Scientist: The target is the CdvA-like coiled-coil domain-containing protein from Candidatus Bathyarchaeota: MRDGTDEIIKTKLYGEIETLEQQYRALKGYLAGKDDNSLEIVGAAKGFRDTLNKISTRVLTLYTLEGQKTKITWDSLLTNIDNALETLKSSRSKPKPAIQLALNISEPKIEEVMSYLLTLKKSLQ

The starting nanobody, numbered sequentially along its chain, is: EVQLVESGGGLVQPGGSLTLSCAASGFTFSDYIMAWYRQAPGKKRELVAYIDNDGIKRYMKSVKGRFTISRDNAKNSVYLQMNSLRAEDTAVYYCAAVSQRNSEEYWGQGTLVTVSS

Modelled complex:
Amino acid sequence: MRDGTDEIIKTKLYGEIETLEQQYRALKGYLAGKDDNSLEIVGAAKGFRDTLNKISTRVLTLYTLEGQKTKITWDSLLTNIDNALETLKSSRSKPKPAIQLALNISEPKIEEVMSYLLTLKKSLQ
Amino acid sequence: EVQLVESGGGLVQPGGSLTLSCAASGFTFSDYIMAWYRQAPGKKRELVAYIDNDGIKRYMKSVKGRFTISRDNAKNSVYLQMNSLRAEDTAVYYCAAVSQRNSEEYWGQGTLVTVSS
Repeated sequence: MRDGTDEIIKTKLYGEIETLEQQYRALKGYLAGKDDNSLEIVGAAKGFRDTLNKISTRVLTLYTLEGQKTKITWDSLLTNIDNALETLKSSRSKPKPAIQLALNISEPKIEEVMSYLLTLKKSLQ
Repeated sequence: EVQLVESGGGLVQPGGSLTLSCAASGFTFSDYIMAWYRQAPGKKRELVAYIDNDGIKRYMKSVKGRFTISRDNAKNSVYLQMNSLRAEDTAVYYCAAVSQRNSEEYWGQGTLVTVSS
């Protein structure tokens, strides 16, 4: 069911994709650093994960729930990040290696998702 | 263990009102789109309304203006205020949690709403 709500969702989606791109660059920067920036890594990973989840719900509401299917899924990426963040709550792992492992495991999916979102962002202009 | 428990159904006269509630547990409630579905006897289950993580709401055409969906993330609950009820609103109403995060949707067992004189 299409109405003015779709335009509100599309506007939020556009801004959220831009935010996600910035968050990913920041996260990669923190992971490349030599000093202890573990609190910044956790915050950056949470921010990236939360923004990605918002984007996935926008895509779900715009394109999937009303009968249109996307070919891309986010489940494995979100799950990998959530598992790393959950491990850090228990103090079982250090932030940098835990988050880096989650990103390394997820790298093909991250590239697929970011490429899809770039294309989607252009279509929203 | 994931649970969605609906309540608030019952028998009501045409033009009356009911509030349905759904209490959730066992998952990160704020990550999910919450939805109400209904299934009338002999019909397919249909989406009635949903509310996303930011509180953006959508309704099927026949209930828009009469029903209001809301959520309270602090209480892990979603609500459906049903006003100006009609006989065609008679159905079992189901609460659902939906996300692209996994391939499974979570469903409650349903609550019956009967609109009859």

Colleague: All structures and binding effects here are computed predictions rather than measurements.

Scientist: What happens to binding when the binder carries Q100N/E105M?

Colleague: Predicted binding improves greatly, making this variant the reference. The start has no reliable placement on the target. Now N100, in the binder's CDR3 loop, hydrogen-bonds to target N53 and S56 and rests against T57, while M105 makes no lasting contact. The shorter amide may suit that polar stretch of helix, but neither change can be credited alone.

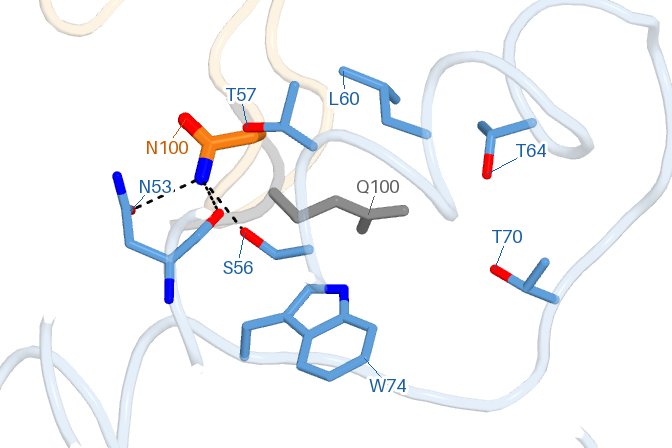
Q100N near target N53, S56 and T57, with the old side chain gray, the new one orange and target residues blue. Dashes in these pictures mark polar contacts in a single prediction; a bond that most other predictions lack is treated as absent in the text.

Scientist: Does N102S/S103Y cost us anything in binding?

Colleague: No, binding is predicted to hold about level, and the reference stays. Binder position 102 gives up a faint contact with target D75. Where S103 only grazes the surface, Y103 lies against target L60, T70 and W74 and hydrogen-bonds to W74. The added contacts bring no evident net benefit.

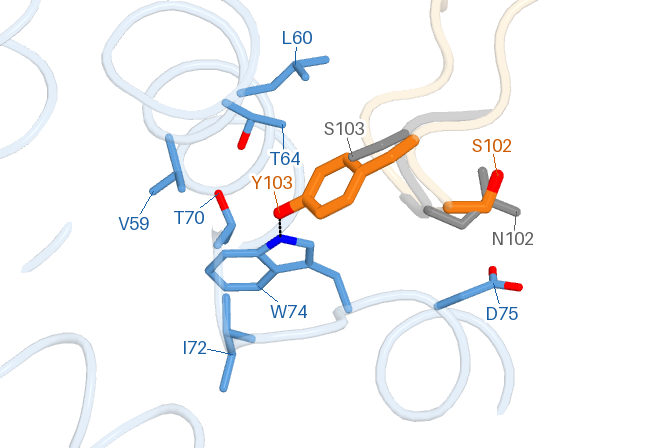
N102S/S103Y near target L60, T70, W74 and D75.

Scientist: How would N102E change the interaction?

Colleague: It is expected to weaken it. The glutamate finds no steady partner, and neighboring binder R101 loses its backbone hydrogen bond to target D75. Placing an acid near D75 may unsettle the loop.

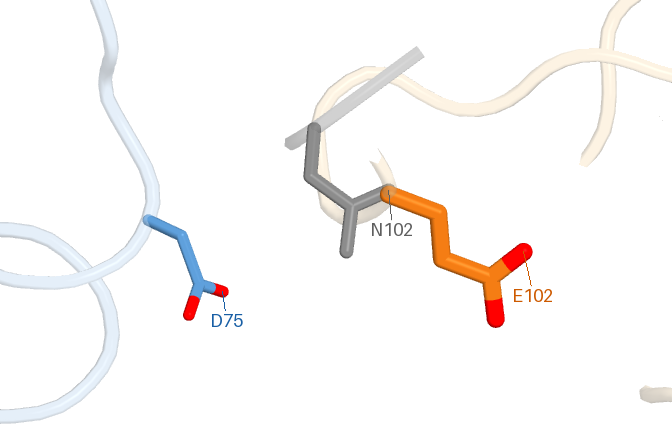
N102E beside target D75.

Scientist: Assume N53Y/N100Y is introduced into the binder. Is binding predicted to drop?

Colleague: Yes, it's predicted to drop sharply, leaving no convincing bound arrangement. In the reference, binder N53 only brushes target T57, whereas N100 hydrogen-bonds to the helix. Tyrosine may be too bulky at 100, though either change could be responsible.

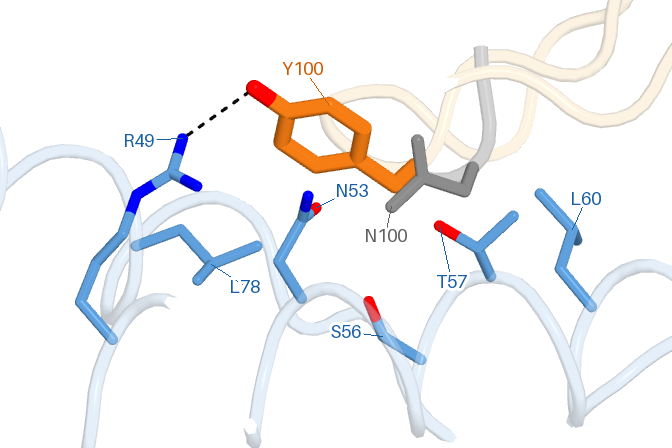
N100Y near target N53, S56 and T57.

Scientist: Is R58L/N100D tolerated without loss of affinity?

Colleague: No, predicted affinity falls steeply, and the binder's placement becomes uncertain. Leucine cannot make the salt bridges from binder R58, in CDR2, to target D6 and E66, and aspartate puts a charge where a neutral amide forms hydrogen bonds. Both could hurt.

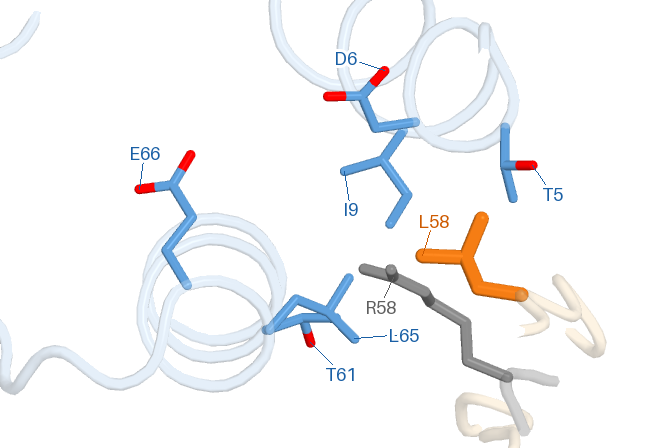
Binder R58L near target T5, D6 and E66.

Scientist: What happens to binding with S99F/R101L?

Colleague: Modelled binding deteriorates badly. Binder R101 forms salt bridges with target D75 and D82, hydrogen-bonds to T79 and leans on L78; leucine merely touches target W74. F99 finds no stable contact, where serine skims target L60. I suspect the lost arginine, but this pair doesn't isolate it.

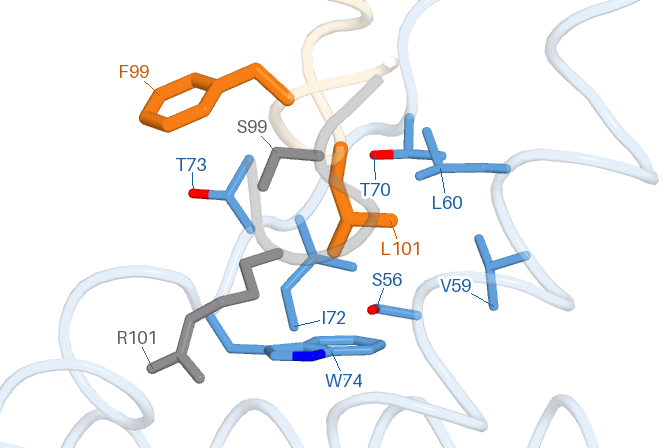
S99F/R101L near target L60 and W74, with the old binder laid onto the new pose.

Scientist: Does R101T alone cost us anything?

Colleague: Yes, the predicted loss is large, and no dependable complex emerges. Threonine is short and neutral, so it presumably cannot replace arginine's reach to target D75 and D82.

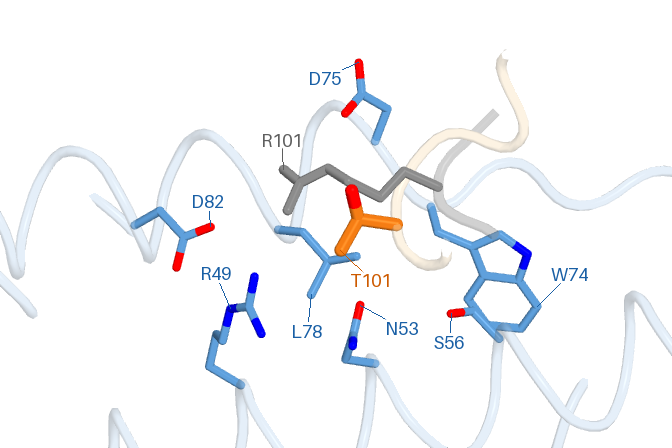
R101T laid onto the earlier design's pose, near target D75, L78 and D82.

Scientist: How would K57I change the interaction?

Colleague: It is predicted to strengthen it, and K57I joins the reference. Lysine and isoleucine both barely reach target T5, so direct contacts don't explain the gain. Adjacent binder R58 adds a salt bridge to target D3, which may reflect an indirect effect on the loop.

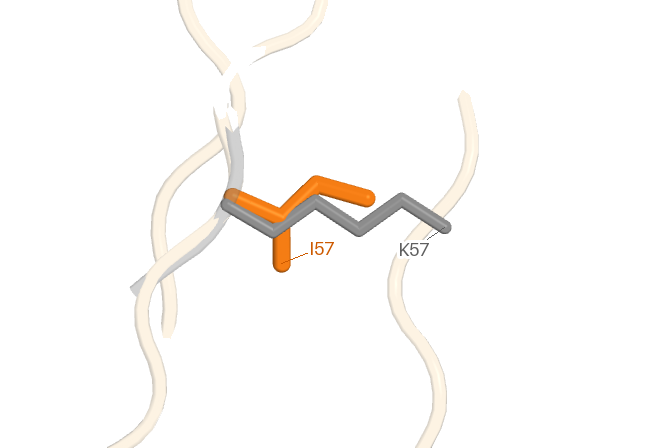
K57I, with no target residue close enough to be drawn.

Scientist: Suppose the binder carries R58D. Is binding predicted to drop?

Colleague: Yes, predicted to drop a long way. The salt bridges to target D3, D6 and E66 disappear. Aspartate contacts target M1, R2 and T5, but sits near the like charge of D6, and binder N100 loses hydrogen bonds. New contacts elsewhere don't compensate, suggesting that this acidic patch wants a positive partner.

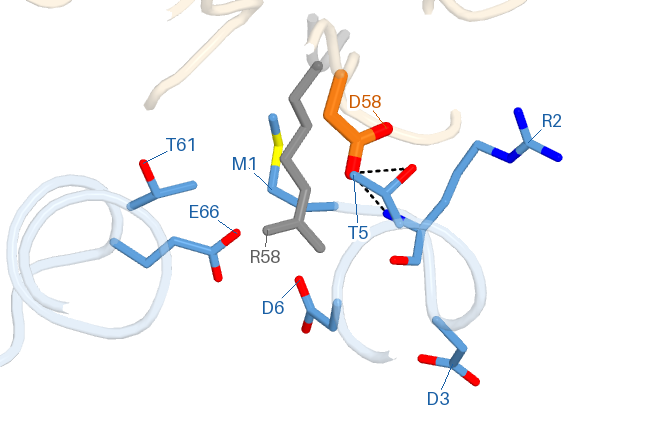
Binder R58D among target R2, D3, T5, D6 and E66.

Scientist: Is D54G tolerated without loss of affinity?

Colleague: No, computed affinity is much lower. Binder D54 pairs with the target's own R58, despite lying near target E16. Glycine makes no steady contact, and binder R58 also loses its bridge to target D3. Lost charge pairing and a looser CDR2 backbone may both contribute.

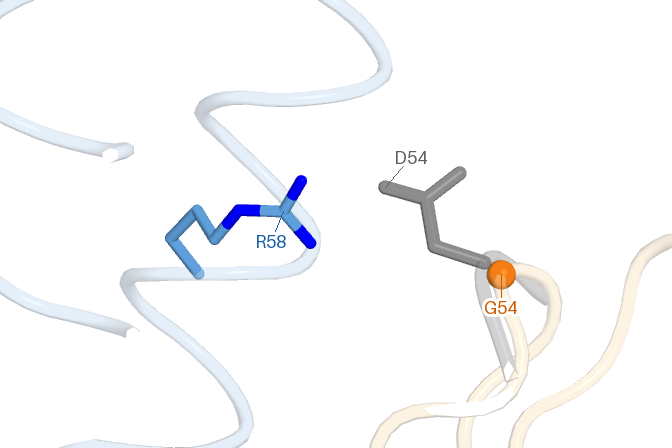
D54G beside target R58.

Scientist: What happens when the binder carries D54S/R101A?

Colleague: Expected binding deteriorates severely, with no well-defined bound position. Small neutral residues replace the partners of target R58, D75 and D82. That fits the single changes at these positions, although their shares here can't be separated.

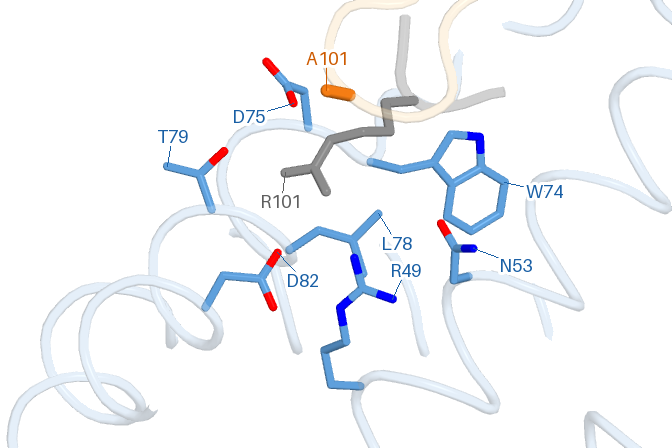
R101A laid onto the earlier design's pose, near target D75, T79 and D82.

Scientist: Does R101W cost us any binding?

Colleague: Yes, a great deal of predicted binding is lost. Tryptophan keeps contact with target L78 and hydrogen-bonds to target N53 and, through its backbone, W74, but offers no salt bridge. Bulk apparently cannot substitute for positive charge here.

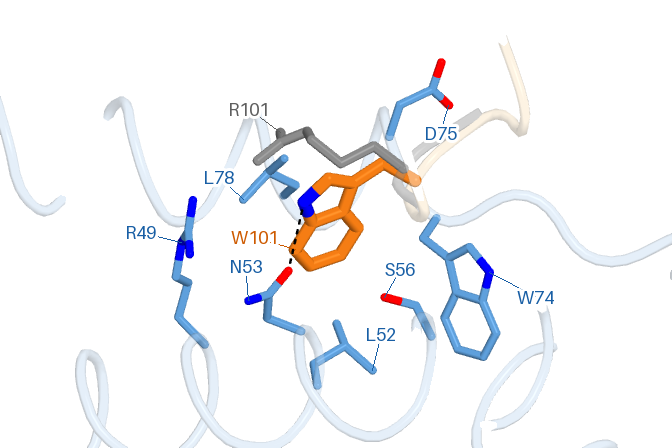
R101W near target N53, W74, D75 and L78.

Scientist: How would Y50D change the interaction?

Colleague: It would strengthen the modelled interaction, so Y50D is carried into the reference. Tyrosine in this CDR2 position lies against target T61 and L65; aspartate keeps only L65. Meanwhile, framework Y37 hydrogen-bonds to the L65 backbone, framework L47 settles against L65, and binder R58 reaches target I9. The smaller residue may let its neighbors sit closer. The gain comes despite losing the bridges from binder D54 to target R58 and binder R58 to target D3, along with N100's bond to the target N53 backbone.

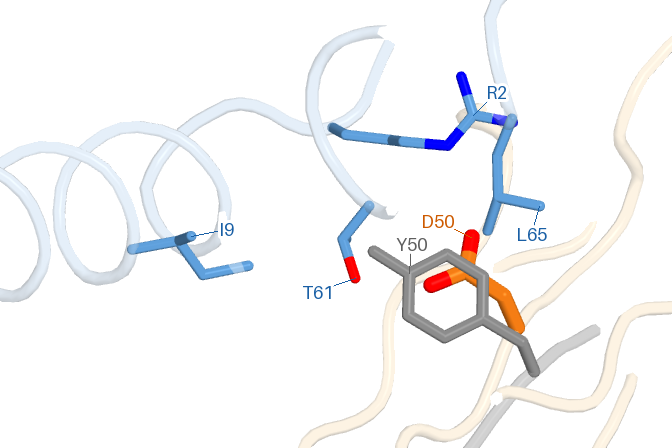
Y50D near target R2, I9, T61 and L65.

Scientist: Assume I56Y/M105T is introduced. Is binding predicted to drop?

Colleague: Yes, the predicted drop is large. Y56 retains isoleucine's contacts with target I9 and K12 and adds target R58. In the current reference, binder M105 nestles against target T64 and L65, which threonine fails to do. Binder Y37 also loses its hydrogen bond, and N100 its packing against target W74 and L78. Crowding at 56 or lost reach at 105 could each explain it.

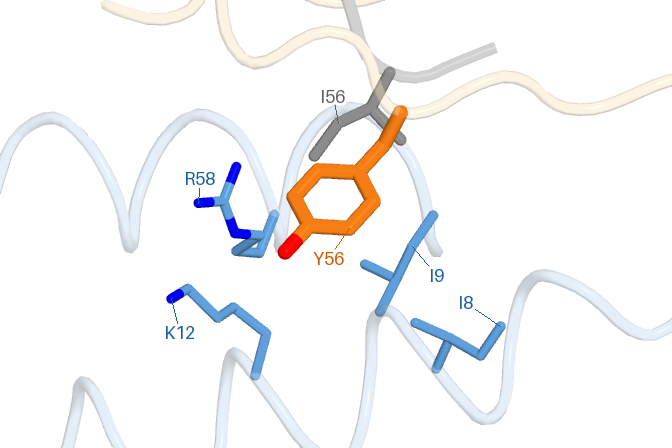
I56Y near target I9, K12 and R58.

Scientist: Is S99D tolerated without loss of affinity?

Colleague: No, affinity is expected to fall heavily. Either residue only grazes target L60, but binder N100 trades its packing against target S56, W74 and L78 for new hydrogen bonds to S56 and T57. The added charge seems to act by displacing its neighbor.

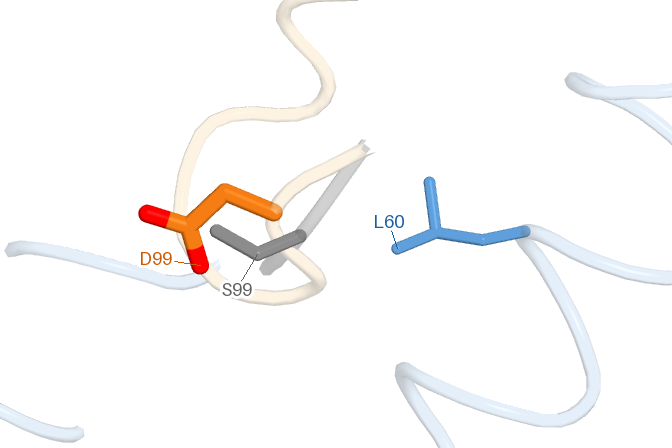
S99D beside target L60.

Scientist: What happens to binding when the binder carries R58H?

Colleague: Predicted binding becomes much weaker. Histidine still touches target R2, T5 and I9, but loses the D6 and E66 salt bridges and the bond to the T61 backbone. Binder D50 gains a bridge to target R2, while N100 and M105 shed packing. Shorter and mostly neutral, histidine probably cannot serve those acids.

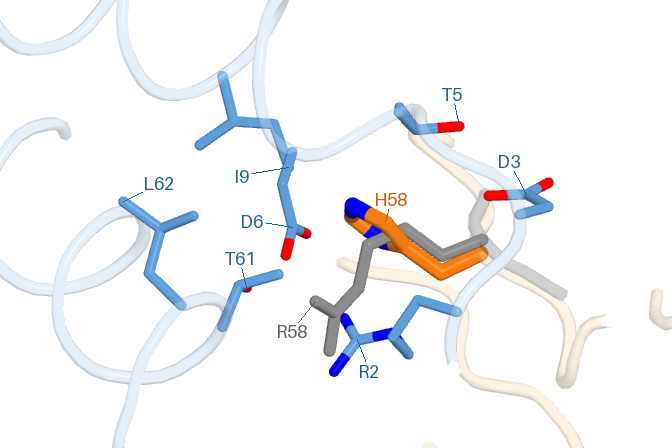
Binder R58H near target R2, T5, D6, I9 and T61.

Scientist: Which variant ranks highest overall?

Colleague: The one carrying Y50D/K57I/Q100N/E105M, with a confidently modelled interface and predicted binding far better than the start: EVQLVESGGGLVQPGGSLTLSCAASGFTFSDYIMAWYRQAPGKKRELVADIDNDGIIRYMKSVKGRFTISRDNAKNSVYLQMNSLRAEDTAVYYCAAVSNRNSEMYWGQGTLVTVSS

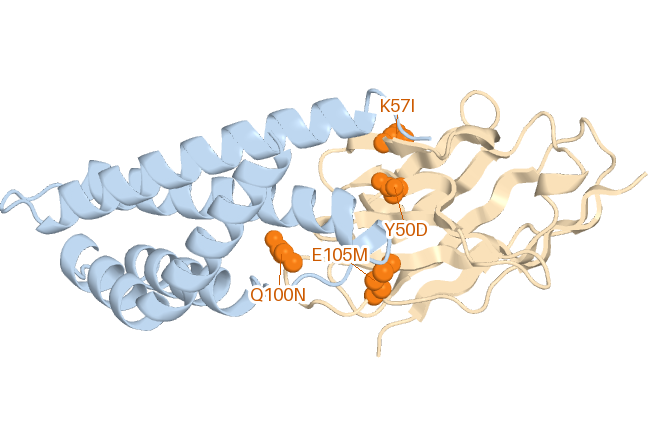
The final complex, with the target pale blue, the binder pale orange and side chains that differ from the start as orange spheres.

Scientist: What does this target want from a binder?

Colleague: The predictions favor long, positive side chains facing its acidic patches: binder R58 for target D6 and E66, and binder R101 for target D75 and D82. Every replacement tried at either position fares far worse.

They also favor a compact, neutral amide at binder 100, facing target N53 and S56, and methionine at 105, against target T64 and L65, although these positions are only changed alongside others. Aspartate is preferred to tyrosine at binder 50, and isoleucine to lysine at 57, perhaps both indirectly. Binder I33, L47, I56 and V98 supply nonpolar packing, though none is varied alone.

The predictions argue against acids at binder 99 or 102, glycine at 54, and trading either arginine's charge for other contacts.